Researcher: The target is a LuxR family transcriptional regulator from Cyanophyceae: MPFQASGTDNSSFKHQPIAPTSNSSCILSAEHQHELQSILMAEEGILGMVVLTETREVVDIDLGAQRIFNQIKTVSAQSERIPEEVWCVAQALIESRAIFPEHNWQIEFKFAASTALALRVQARWLVAPGDHPYVVLLFLEVKQSLRERALCEARKCNLTARELEVWLLFQANHTYRQIADKLYITLNTVKKHMKNIHAKRRSVLDFEEEWA

The starting antibody Fv is: VH: DVQLQESGPSLVKPSQTLSLTCSVTGDSIYLRILSWIRKFPGNRLEYMGYVFFGGLTYYNPSLKSRISITRDTSKNQYYLDLNSVTTEDTATYYCANAAGQYWGQGTLVTVSA VL: DIVLTQSPATLSVTPGNSVSLSCRASQSVKRYLHWYQQKSHESPRLLIKYATTPVSGIPSRFRGRGRGTRFRLSINSVETEDFGMYFCQQNKRSPLTFGGGTKLEIK

Modelled complex:
């Protein structure tokens, strides 16, 4: 399998379906396929996709979703293709129609597939004229804010409190002069902090590469 | 099996707040939608309101100034509060999932001086 | 609000005979009309969803028909367990509403 592109661009995601084995009569129409492609092209950072009936039957599934499901399941003998945790998200979408059936609901939920894998699950309807709707579940990478990434890096590298303040402003696209002005320190002090930060970051990266 | 069970007082005085609990077993309520429904003497049924996952609520306009529906996902329970009750609020109160597939057994609440 | 008018209010029938219950909406509810049964001292039971679709486990003698403003619930060969109240319910427009009910009783 080729690696997916490193970006979060939807154009880098390739749908690699595995043929459904449980119900060959649940084949997507051309109209559903066109709508599905529109959904997939509009979203960024898709790690996996599954299309379901309202009765928990798999209509289409890609390799990314299958890998995610394998991480959720710890027992290989489970007979359902869809983990219960995933099905519960689809059920929430289905239940919402009991109140507002003509509203095109879309829900999104943060989901821990395992202790090591967190992602976003987005449930929405796949609708075509004159056809029964299907449920689409998209498994999306978690978007970290610049602040969250900077805080994570600071902890990983054991930055001092002052180094953290400098790092947060730098990650928010402030120049060294702007950082100096906001923190009431000299430009040379900012440069010194940035030098220390980069040295600490390099030390962590060198360790990870050596032991990877 | 999913089971719902209403609980609370069977008698409430006029002008007081009617407070009921719906306890759910066999499923987590985290991603569920619940309705409160009541049946008056004479067999008239009325949807009171709904609570969605995330706590978003929708109330029957006839009750909107008096009703509050909440949930506690850690206890797997839903709550109904109806303020300023009158004898016309005497009814059997039900909790049910949004699709109407699972209903509690109902609890009769009488509003009387 | 969408008003659902059920007729007749009471329907007396001998077991083994067939009946048809009527529900009329004050405006179109398309197919967003559902049927419930409620026996004495029990909670309501969903029978038919979306006008025509029986819920899993519902006996085949129950059949829903209709679209728009006129709906019917048919019970072929009524059994003694079928006596009780029958309600239609719409979810086309908020607030969700029930009909006034039809009482099915033994003749």
């Amino acid at each position: 399998m080729p690696f997916q592109a490193s970006g979060t661009d939807n154009s880098s995601f390739k749908h690699q379906p595995i043929a459904p084995t449980s119900n060959s009569s649940c084949i997507l129409s051309a109209e559903h396929q066109h709508e599905l492609q529109s959904i997939l092209m509009a979203e960024e950072g898709i790690l996996g996709m599954v299309v379901l009936t309202e009765t928990r039957e798999v209509v289409d599934i890609d390799l990314g979703a299958q890998r995610i499901f394998n991480q959720i399941k710890t027992v290989s003998a489970q007979s359902e293709r869809i983990p219960e945790e995933v099905w519960c998200v689809a059920q929430a979408l289905i239940e919402s129609r009991a109140i507002f059936p003509e509203h095109n609901w879309q829900i999104e939920f943060k989901f821990a597939a395992s202790t090591a894998l967190a992602l976003r699950v987005q449930a929405r309807w796949l609708v075509a004229p004159g056809d029964h709707p299907y449920v689409v579940l998209l498994f999306l990478e978690v978007k970290q804010s610049l602040r969250e990434r900077a805080l994570c890096e600071a902890r990983k590298c054991n930055l001092t409190a002052r180094e953290l303040e400098v790092w947060l402003l730098f990650q928010a696209n402030h120049t060294y002069r702007q950082i100096a002005d906001k923190l009431y320190i000299t430009l040379n002090t900012v440069k010194k902090h940035m030098k220390n930060i980069h040295a600490k970051r390099r030390s962590v990266l060198d360790f990870e590469e050596e032991w990877a | 099996d999913v089971q719902l069970q209403e609980s609370g007082p069977s008698l409430v005085k006029p002008s007081q707040t009617l407070s009921l609990t719906c306890s759910v077993t066999g499923d987590s309520i985290y991603l569920r939608i619940l309705s409160w429904i009541r049946k008056f003497p004479g067999n008239r049924l009325e949807y009171m309101g709904y609570v969605f996952f995330g706590g978003l609520t929708y109330y029957n306009p006839s009750l909107k100034s008096r009703i509050s529906i909440t949930r506690d996902t850690s206890k797997n329970q839903y709550y109904l509060d109806l303020n300023s009750v009158t004898t016309e609020d005497t009814a059997t109160y039900y909790c049910a999932n949004a699709a109407g597939q699972y209903w509690g057994q109902g609890t009769l609440v009488t509003v009387s001086a | 609000d969408i008003v659902l008018t059920q007729s007749p209010a009471t329907l007396s029938v001998t077991p083994g005979n067939s009946v048809s219950l009527s529900c009329r909406a004050s405006q179109s509810v398309k197919r967003y009309l559902h049927w419930y049964q409620q026996k004495s001292h029990e909670s309501p039971r969903l029978l038919i969803k979306y006008a025509t679709t029986p819920v899993s486990g519902i006996p085949s003698r129950f059949r829903g028909r209709g679209r728009g403003t006129r709906f019917r619930l048919s019970i072929n060969s009524v059994e003694t367990e079928d006596f009780g109240m029958y309600f239609c319910q719409q979810n086309k427009r908020s607030p969700l509403t029930f009909g006034g009910g039809t009482k099915l009783e033994i003749k």

Where do they meet?

Modeller: Mainly along the target helix from Cys88 to Ile99 and the loop and strand after it. Binder residues carry HC or LC, for heavy or light chain, numbered sequentially along each chain. The HC loops cover a hydrophobic surface and reach target Glu95, while LC Lys30 and LC Lys92 pair with target Glu102. All structures and binding effects here come from computation, not measurement.

Researcher: What does HC p.Tyr50Leu / LC p.Lys30Arg do?

Modeller: It is predicted to be harmful. HC Leu50 still rests against target Ile99, and LC Arg30 keeps the salt bridge to target Glu102 but loses the lysine's packing. Either swap could be responsible. The parent sequence, meaning the best so far, stays unchanged.

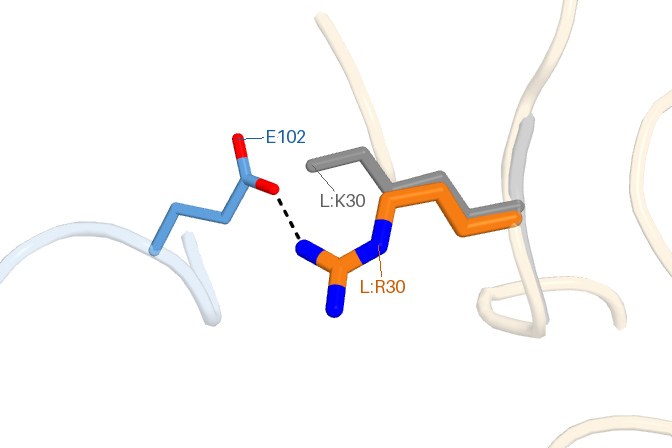
LC p.Lys30Arg by target Glu102, with the old binder overlaid on the new pose, the old side chain gray, the new orange and target residues blue. Here and below, any dashes link polar atoms that lie close in one sampled model; the text counts only contacts that most of the models share.

Researcher: And HC p.Tyr58Leu / LC p.Ser94Asp?

Modeller: This step is computed to be neutral and is not kept. Leucine takes over the tyrosine's contact with target Phe100, which LC residue 94 only grazes as either serine or aspartate.

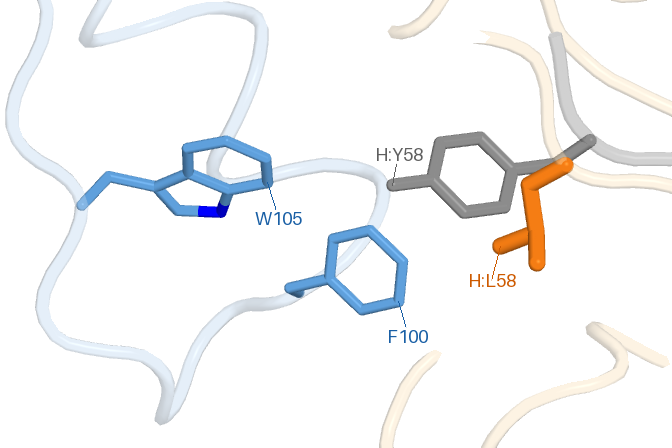
HC p.Tyr58Leu beside target Phe100 and Trp105.

Researcher: What about HC p.Ala98Leu / LC p.Lys92His?

Modeller: The prediction is strongly unfavorable, with no reliable pose. In the parent sequence, HC Ala98 sits against target Ile99 and LC Lys92 forms a salt bridge with target Glu102. Leucine may crowd the helix, and a mostly uncharged histidine may give up the bridge.

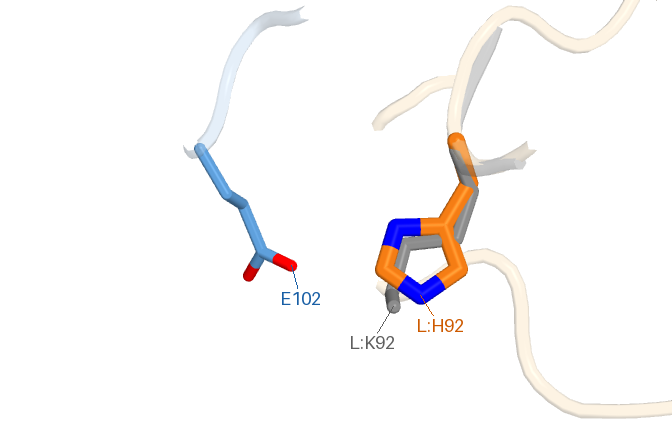
LC p.Lys92His near target Glu102, overlaid on the earlier pose.

Researcher: How does HC p.Asn97Lys fare?

Modeller: It is predicted to be very harmful. HC Asn97 only brushes target Glu95, and although lysine offers an opposite charge, the variant cannot be placed confidently. Perhaps the longer side chain lacks room.

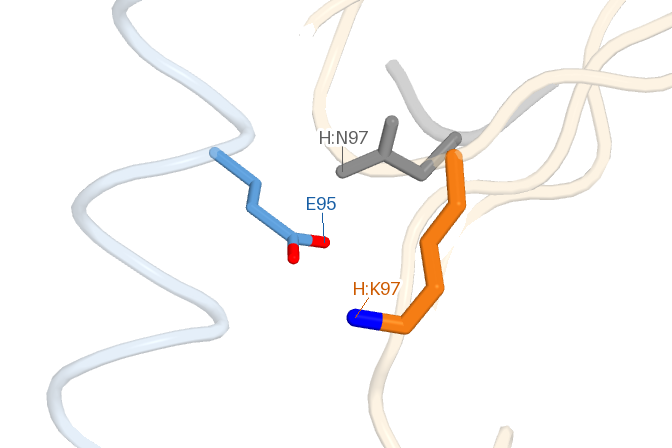
HC p.Asn97Lys near target Glu95.

Researcher: What comes of HC p.Leu31Gly / HC p.Tyr58Phe?

Modeller: The pair is computed to be unfavorable. HC Leu31 covers target Cys88, Val89 and Phe109, whereas glycine merely skims the helix. HC Phe58 also loses the tyrosine's steady contact with target Phe100. Both losses plausibly leave hydrophobic surface uncovered.

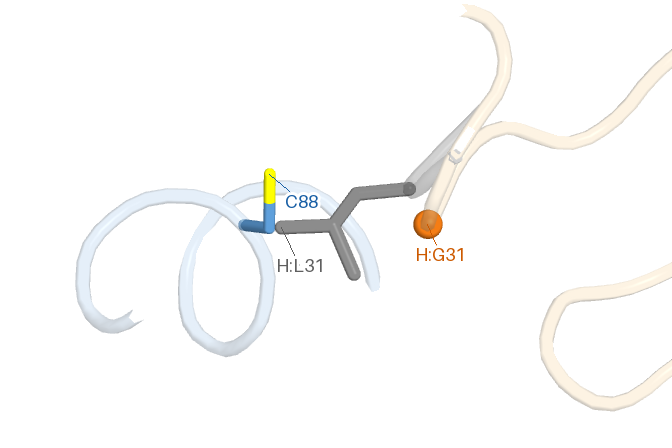
HC p.Leu31Gly near target Cys88, with the old binder overlaid on the new pose.

Researcher: And HC p.Phe52Asn / LC p.Asn91Ile?

Modeller: That is predicted to be severely harmful, leaving no dependable pose. HC Phe52 nestles among target Ser96, Ile99, Phe100 and Trp105, a patch that a small polar asparagine probably suits poorly. Isoleucine also cannot make LC Asn91's hydrogen bond to the target Ala98 backbone. The two effects cannot be separated.

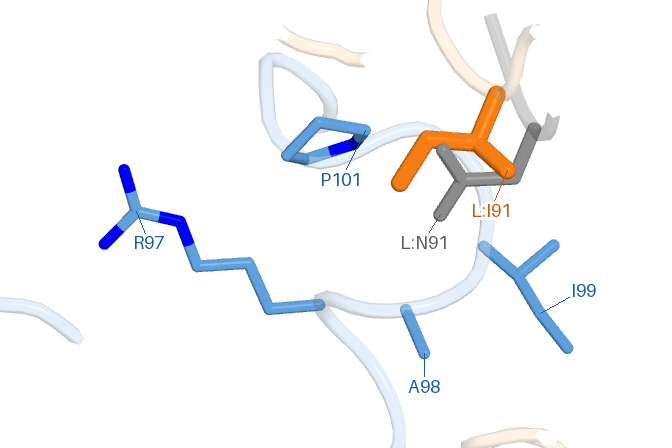
LC p.Asn91Ile with target Arg97, Ala98, Ile99 and Pro101.

Researcher: What happens with HC p.Arg32His / LC p.Lys92Asn?

Modeller: It is computed to be highly unfavorable, and the pose is uncertain. HC Arg32 hydrogen-bonds to target Gln91, and LC Lys92 pairs with target Glu102. Both replacements sacrifice reach and positive charge, which may matter beside acidic residues.

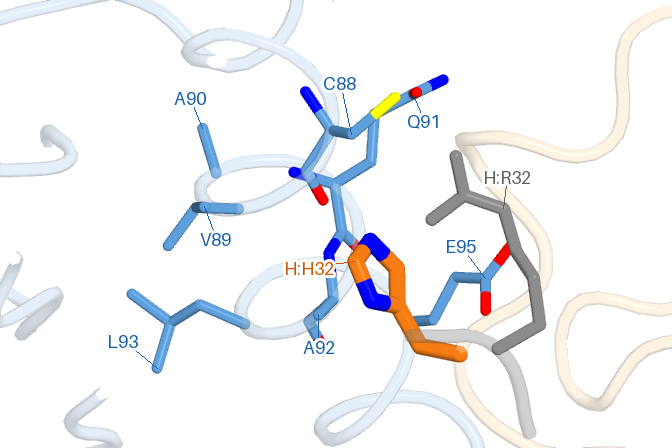
HC p.Arg32His overlaid on the earlier pose, along the target helix around Gln91 and Glu95.

Researcher: How about HC p.Phe53Tyr / LC p.Asn91Thr?

Modeller: This step is predicted to be harmful. HC Tyr53 keeps contact with target Ala92 and Ile107 and adds Phe109. However, LC Thr91 loses the hydrogen bond to target Ala98, and HC Phe52 slips off target Ile99. An added contact need not improve the whole interface.

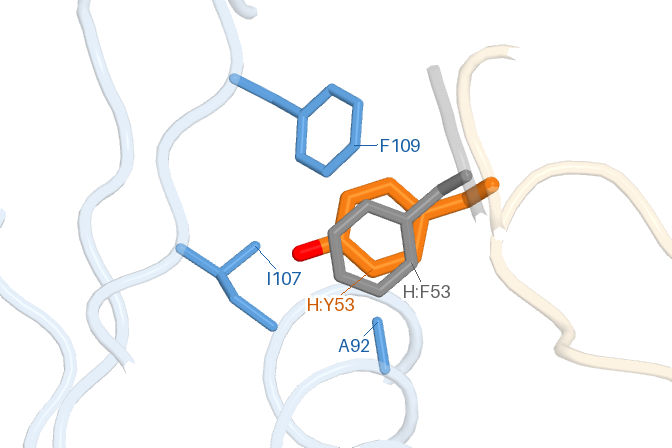
HC p.Phe53Tyr with target Ala92, Ile107 and Phe109.

Researcher: What does HC p.Ile33Val do?

Modeller: It is predicted to be helpful and enters the parent sequence. Valine keeps the backbone hydrogen bond and packing with target Glu95 but no longer contacts Ser96. Elsewhere, HC Asn97 gains a hydrogen bond to target Glu95, LC Lys49 a salt bridge to target Glu54, and LC Tyr50 contact with target Arg97, while HC Arg32 loses packing against target Gln91. Trimming one carbon may let both chains settle differently.

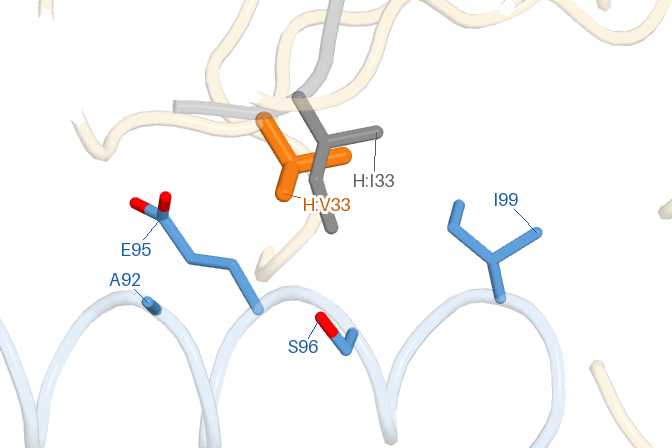
HC p.Ile33Val with target Ala92, Glu95, Ser96 and Ile99.

Researcher: And HC p.Val33Ile / LC p.Pro54Arg?

Modeller: The computed effect is unfavorable. Isoleucine regains target Ser96, but LC contacts with target Glu54, Arg97 and His132 disappear. That fits a preference for valine, although LC residue 54, which has no steady target contact in either form, could contribute indirectly.

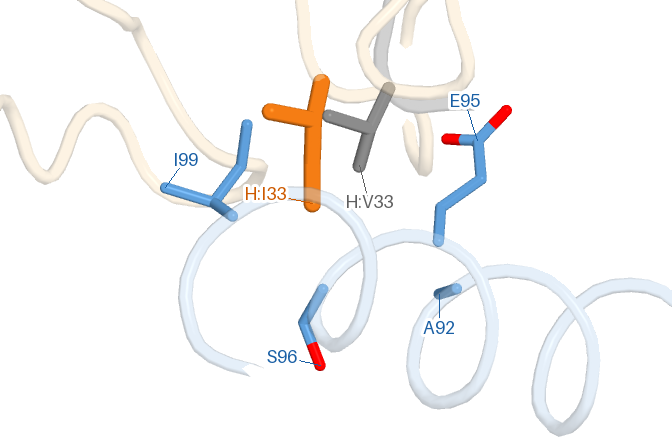
HC p.Val33Ile with target Ala92, Glu95, Ser96 and Ile99.

Researcher: What about LC p.Thr53Ser / LC p.Asn91Ala?

Modeller: It is predicted to be harmless, without a gain, so the parent sequence stands. LC Ser53 loses the hydrogen bond to target His132, and LC Ala91 loses the one to target Ala98. Neither seems essential, so losing LC Asn91's bond probably does not by itself explain the threonine and isoleucine steps.

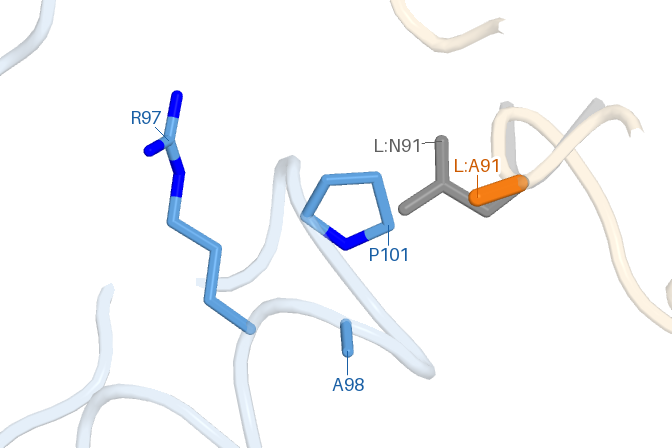
LC p.Asn91Ala with target Arg97, Ala98 and Pro101.

Researcher: How does HC p.Leu31Gly fare alone?

Modeller: It is computed to be unfavorable. Glycine makes a backbone-to-backbone hydrogen bond with target Ala92, and HC Arg32 regains packing against target Gln91. These apparently cannot replace leucine's cover of target Cys88, Val89 and Phe109, or the lost LC contacts with target Glu54, Arg97 and His132.

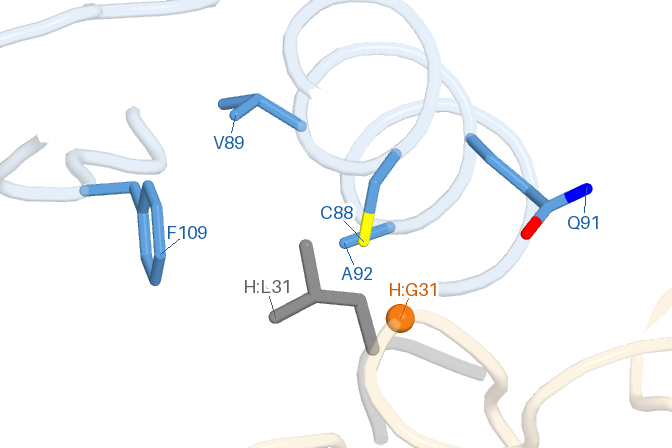
HC p.Leu31Gly with target Cys88, Val89, Gln91, Ala92 and Phe109.

Researcher: And HC p.Leu31Val?

Modeller: That swap is predicted to be very harmful, with no trustworthy pose. Valine is hydrophobic too, but shorter and branched nearer the backbone. The target patch at Cys88, Val89 and Phe109 may need leucine's shape, though the contacts do not explain why valine fares worse than glycine.

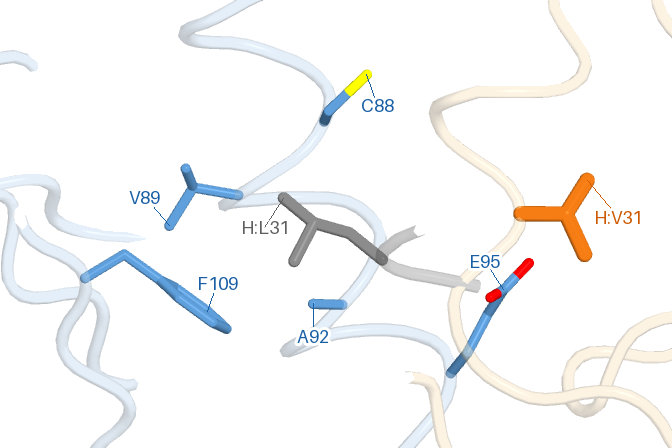
HC p.Leu31Val overlaid on the earlier pose, near target Cys88, Val89 and Phe109.

Researcher: What comes of HC p.Leu31Gly / HC p.Leu56Asn?

Modeller: Together they are computed to be neutral and are not kept. Glycine again trades leucine's packing for a backbone bond to target Ala92. HC Tyr30 now reaches target Cys88 and HC Arg32 lies against target Gln91, while HC Tyr58 leaves target Phe100 and LC contacts with target Arg97 and His132 go. Compared with glycine alone, HC Asn56 seems to compensate, perhaps indirectly, since neither residue there steadily touches the target.

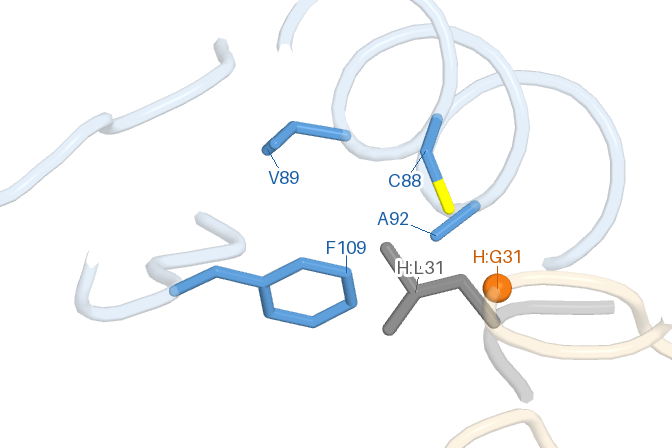
HC p.Leu31Gly with target Cys88, Val89, Ala92 and Phe109.

Researcher: What happens with HC p.Leu56Asn / HC p.Ala99Thr?

Modeller: The pair is predicted to be helpful, and both swaps carry forward. HC Ala99 only grazes the helix, whereas threonine fits against target Ile94 and Glu95, possibly filling a gap. HC Asn56 still makes no steady contact, and LC Thr53 loses its bond to target His132. Either swap may contribute to the gain.

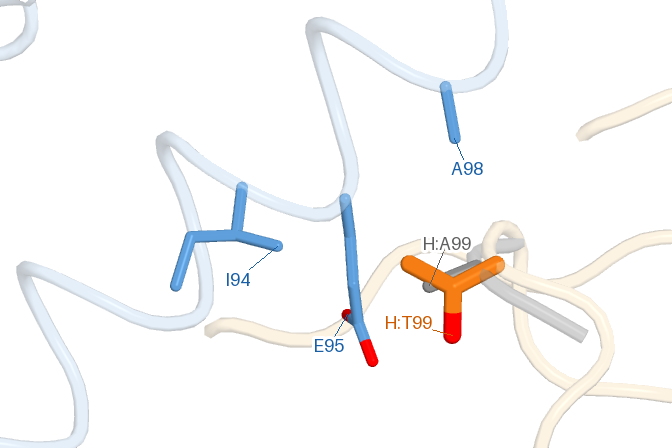
HC p.Ala99Thr with target Ile94, Glu95 and Ala98.

Researcher: And HC p.Gly54Asp / LC p.Ser94Gln?

Modeller: This step is computed to be favorable, and both join the parent sequence. Where serine only brushes target Phe100, the longer glutamine lies against it and hydrogen-bonds to the target Ile99 backbone. HC Phe53 gains contact with target Trp105, and LC Leu96 with target Ile99. HC residue 54 has no steady contact before or after, but its share cannot be excluded.

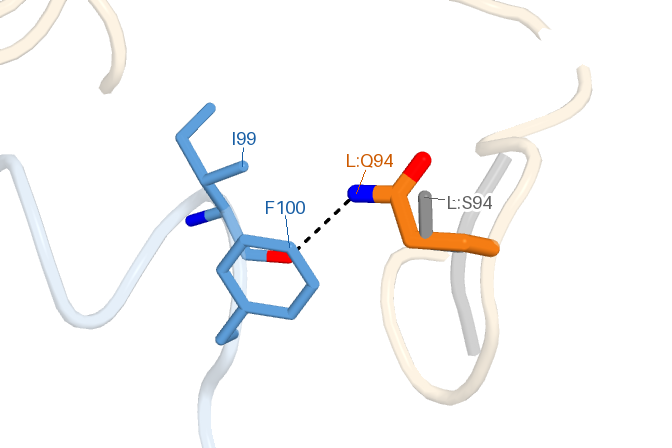
LC p.Ser94Gln with target Ile99 and Phe100, the old binder overlaid on the new pose.

Researcher: Which design is best overall?

Modeller: The one carrying HC p.Ile33Val / HC p.Gly54Asp / HC p.Leu56Asn / HC p.Ala99Thr / LC p.Ser94Gln. It is predicted to be far more favorable than the start, with a confidently modelled interface: VH: DVQLQESGPSLVKPSQTLSLTCSVTGDSIYLRVLSWIRKFPGNRLEYMGYVFFDGNTYYNPSLKSRISITRDTSKNQYYLDLNSVTTEDTATYYCANATGQYWGQGTLVTVSA VL: DIVLTQSPATLSVTPGNSVSLSCRASQSVKRYLHWYQQKSHESPRLLIKYATTPVSGIPSRFRGRGRGTRFRLSINSVETEDFGMYFCQQNKRQPLTFGGGTKLEIK

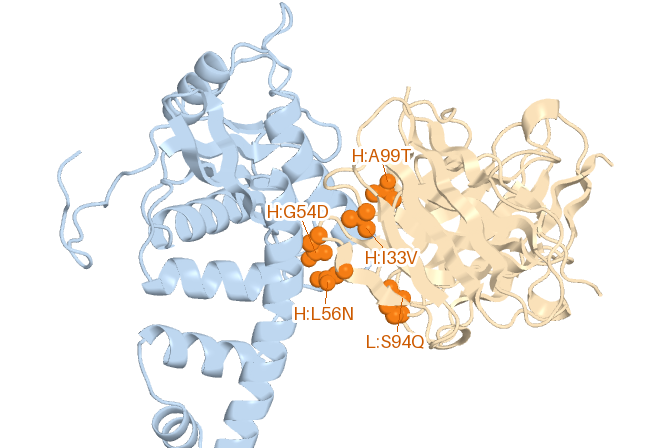
The final complex, with the target pale blue, the binder pale orange and side chains that differ from the start as orange spheres.

Researcher: What does this target want from a binder?

Modeller: The predictions favor well-fitted hydrophobic cover: HC Leu31 on target Cys88, Val89 and Phe109, and aromatic HC Tyr50, HC Phe52 and HC Phe53 across target Ile99, Phe100, Trp105 and Ile107. Around target Glu95 they favor compact HC Val33, HC Asn97, HC Ala98 and HC Thr99, with HC Arg32 supplying a salt bridge. The best model also pairs LC Lys30 and LC Lys92 with target Glu102, LC Lys49 with target Glu54, and polar LC Gln94 with the target Ile99 backbone.

They disfavor shortening HC Leu31 or placing lysine at HC 97. On the weaker evidence of paired swaps, they also disfavor bulk at HC 98, a small polar residue at HC 52, and removing positive charge from HC 32 or LC 92.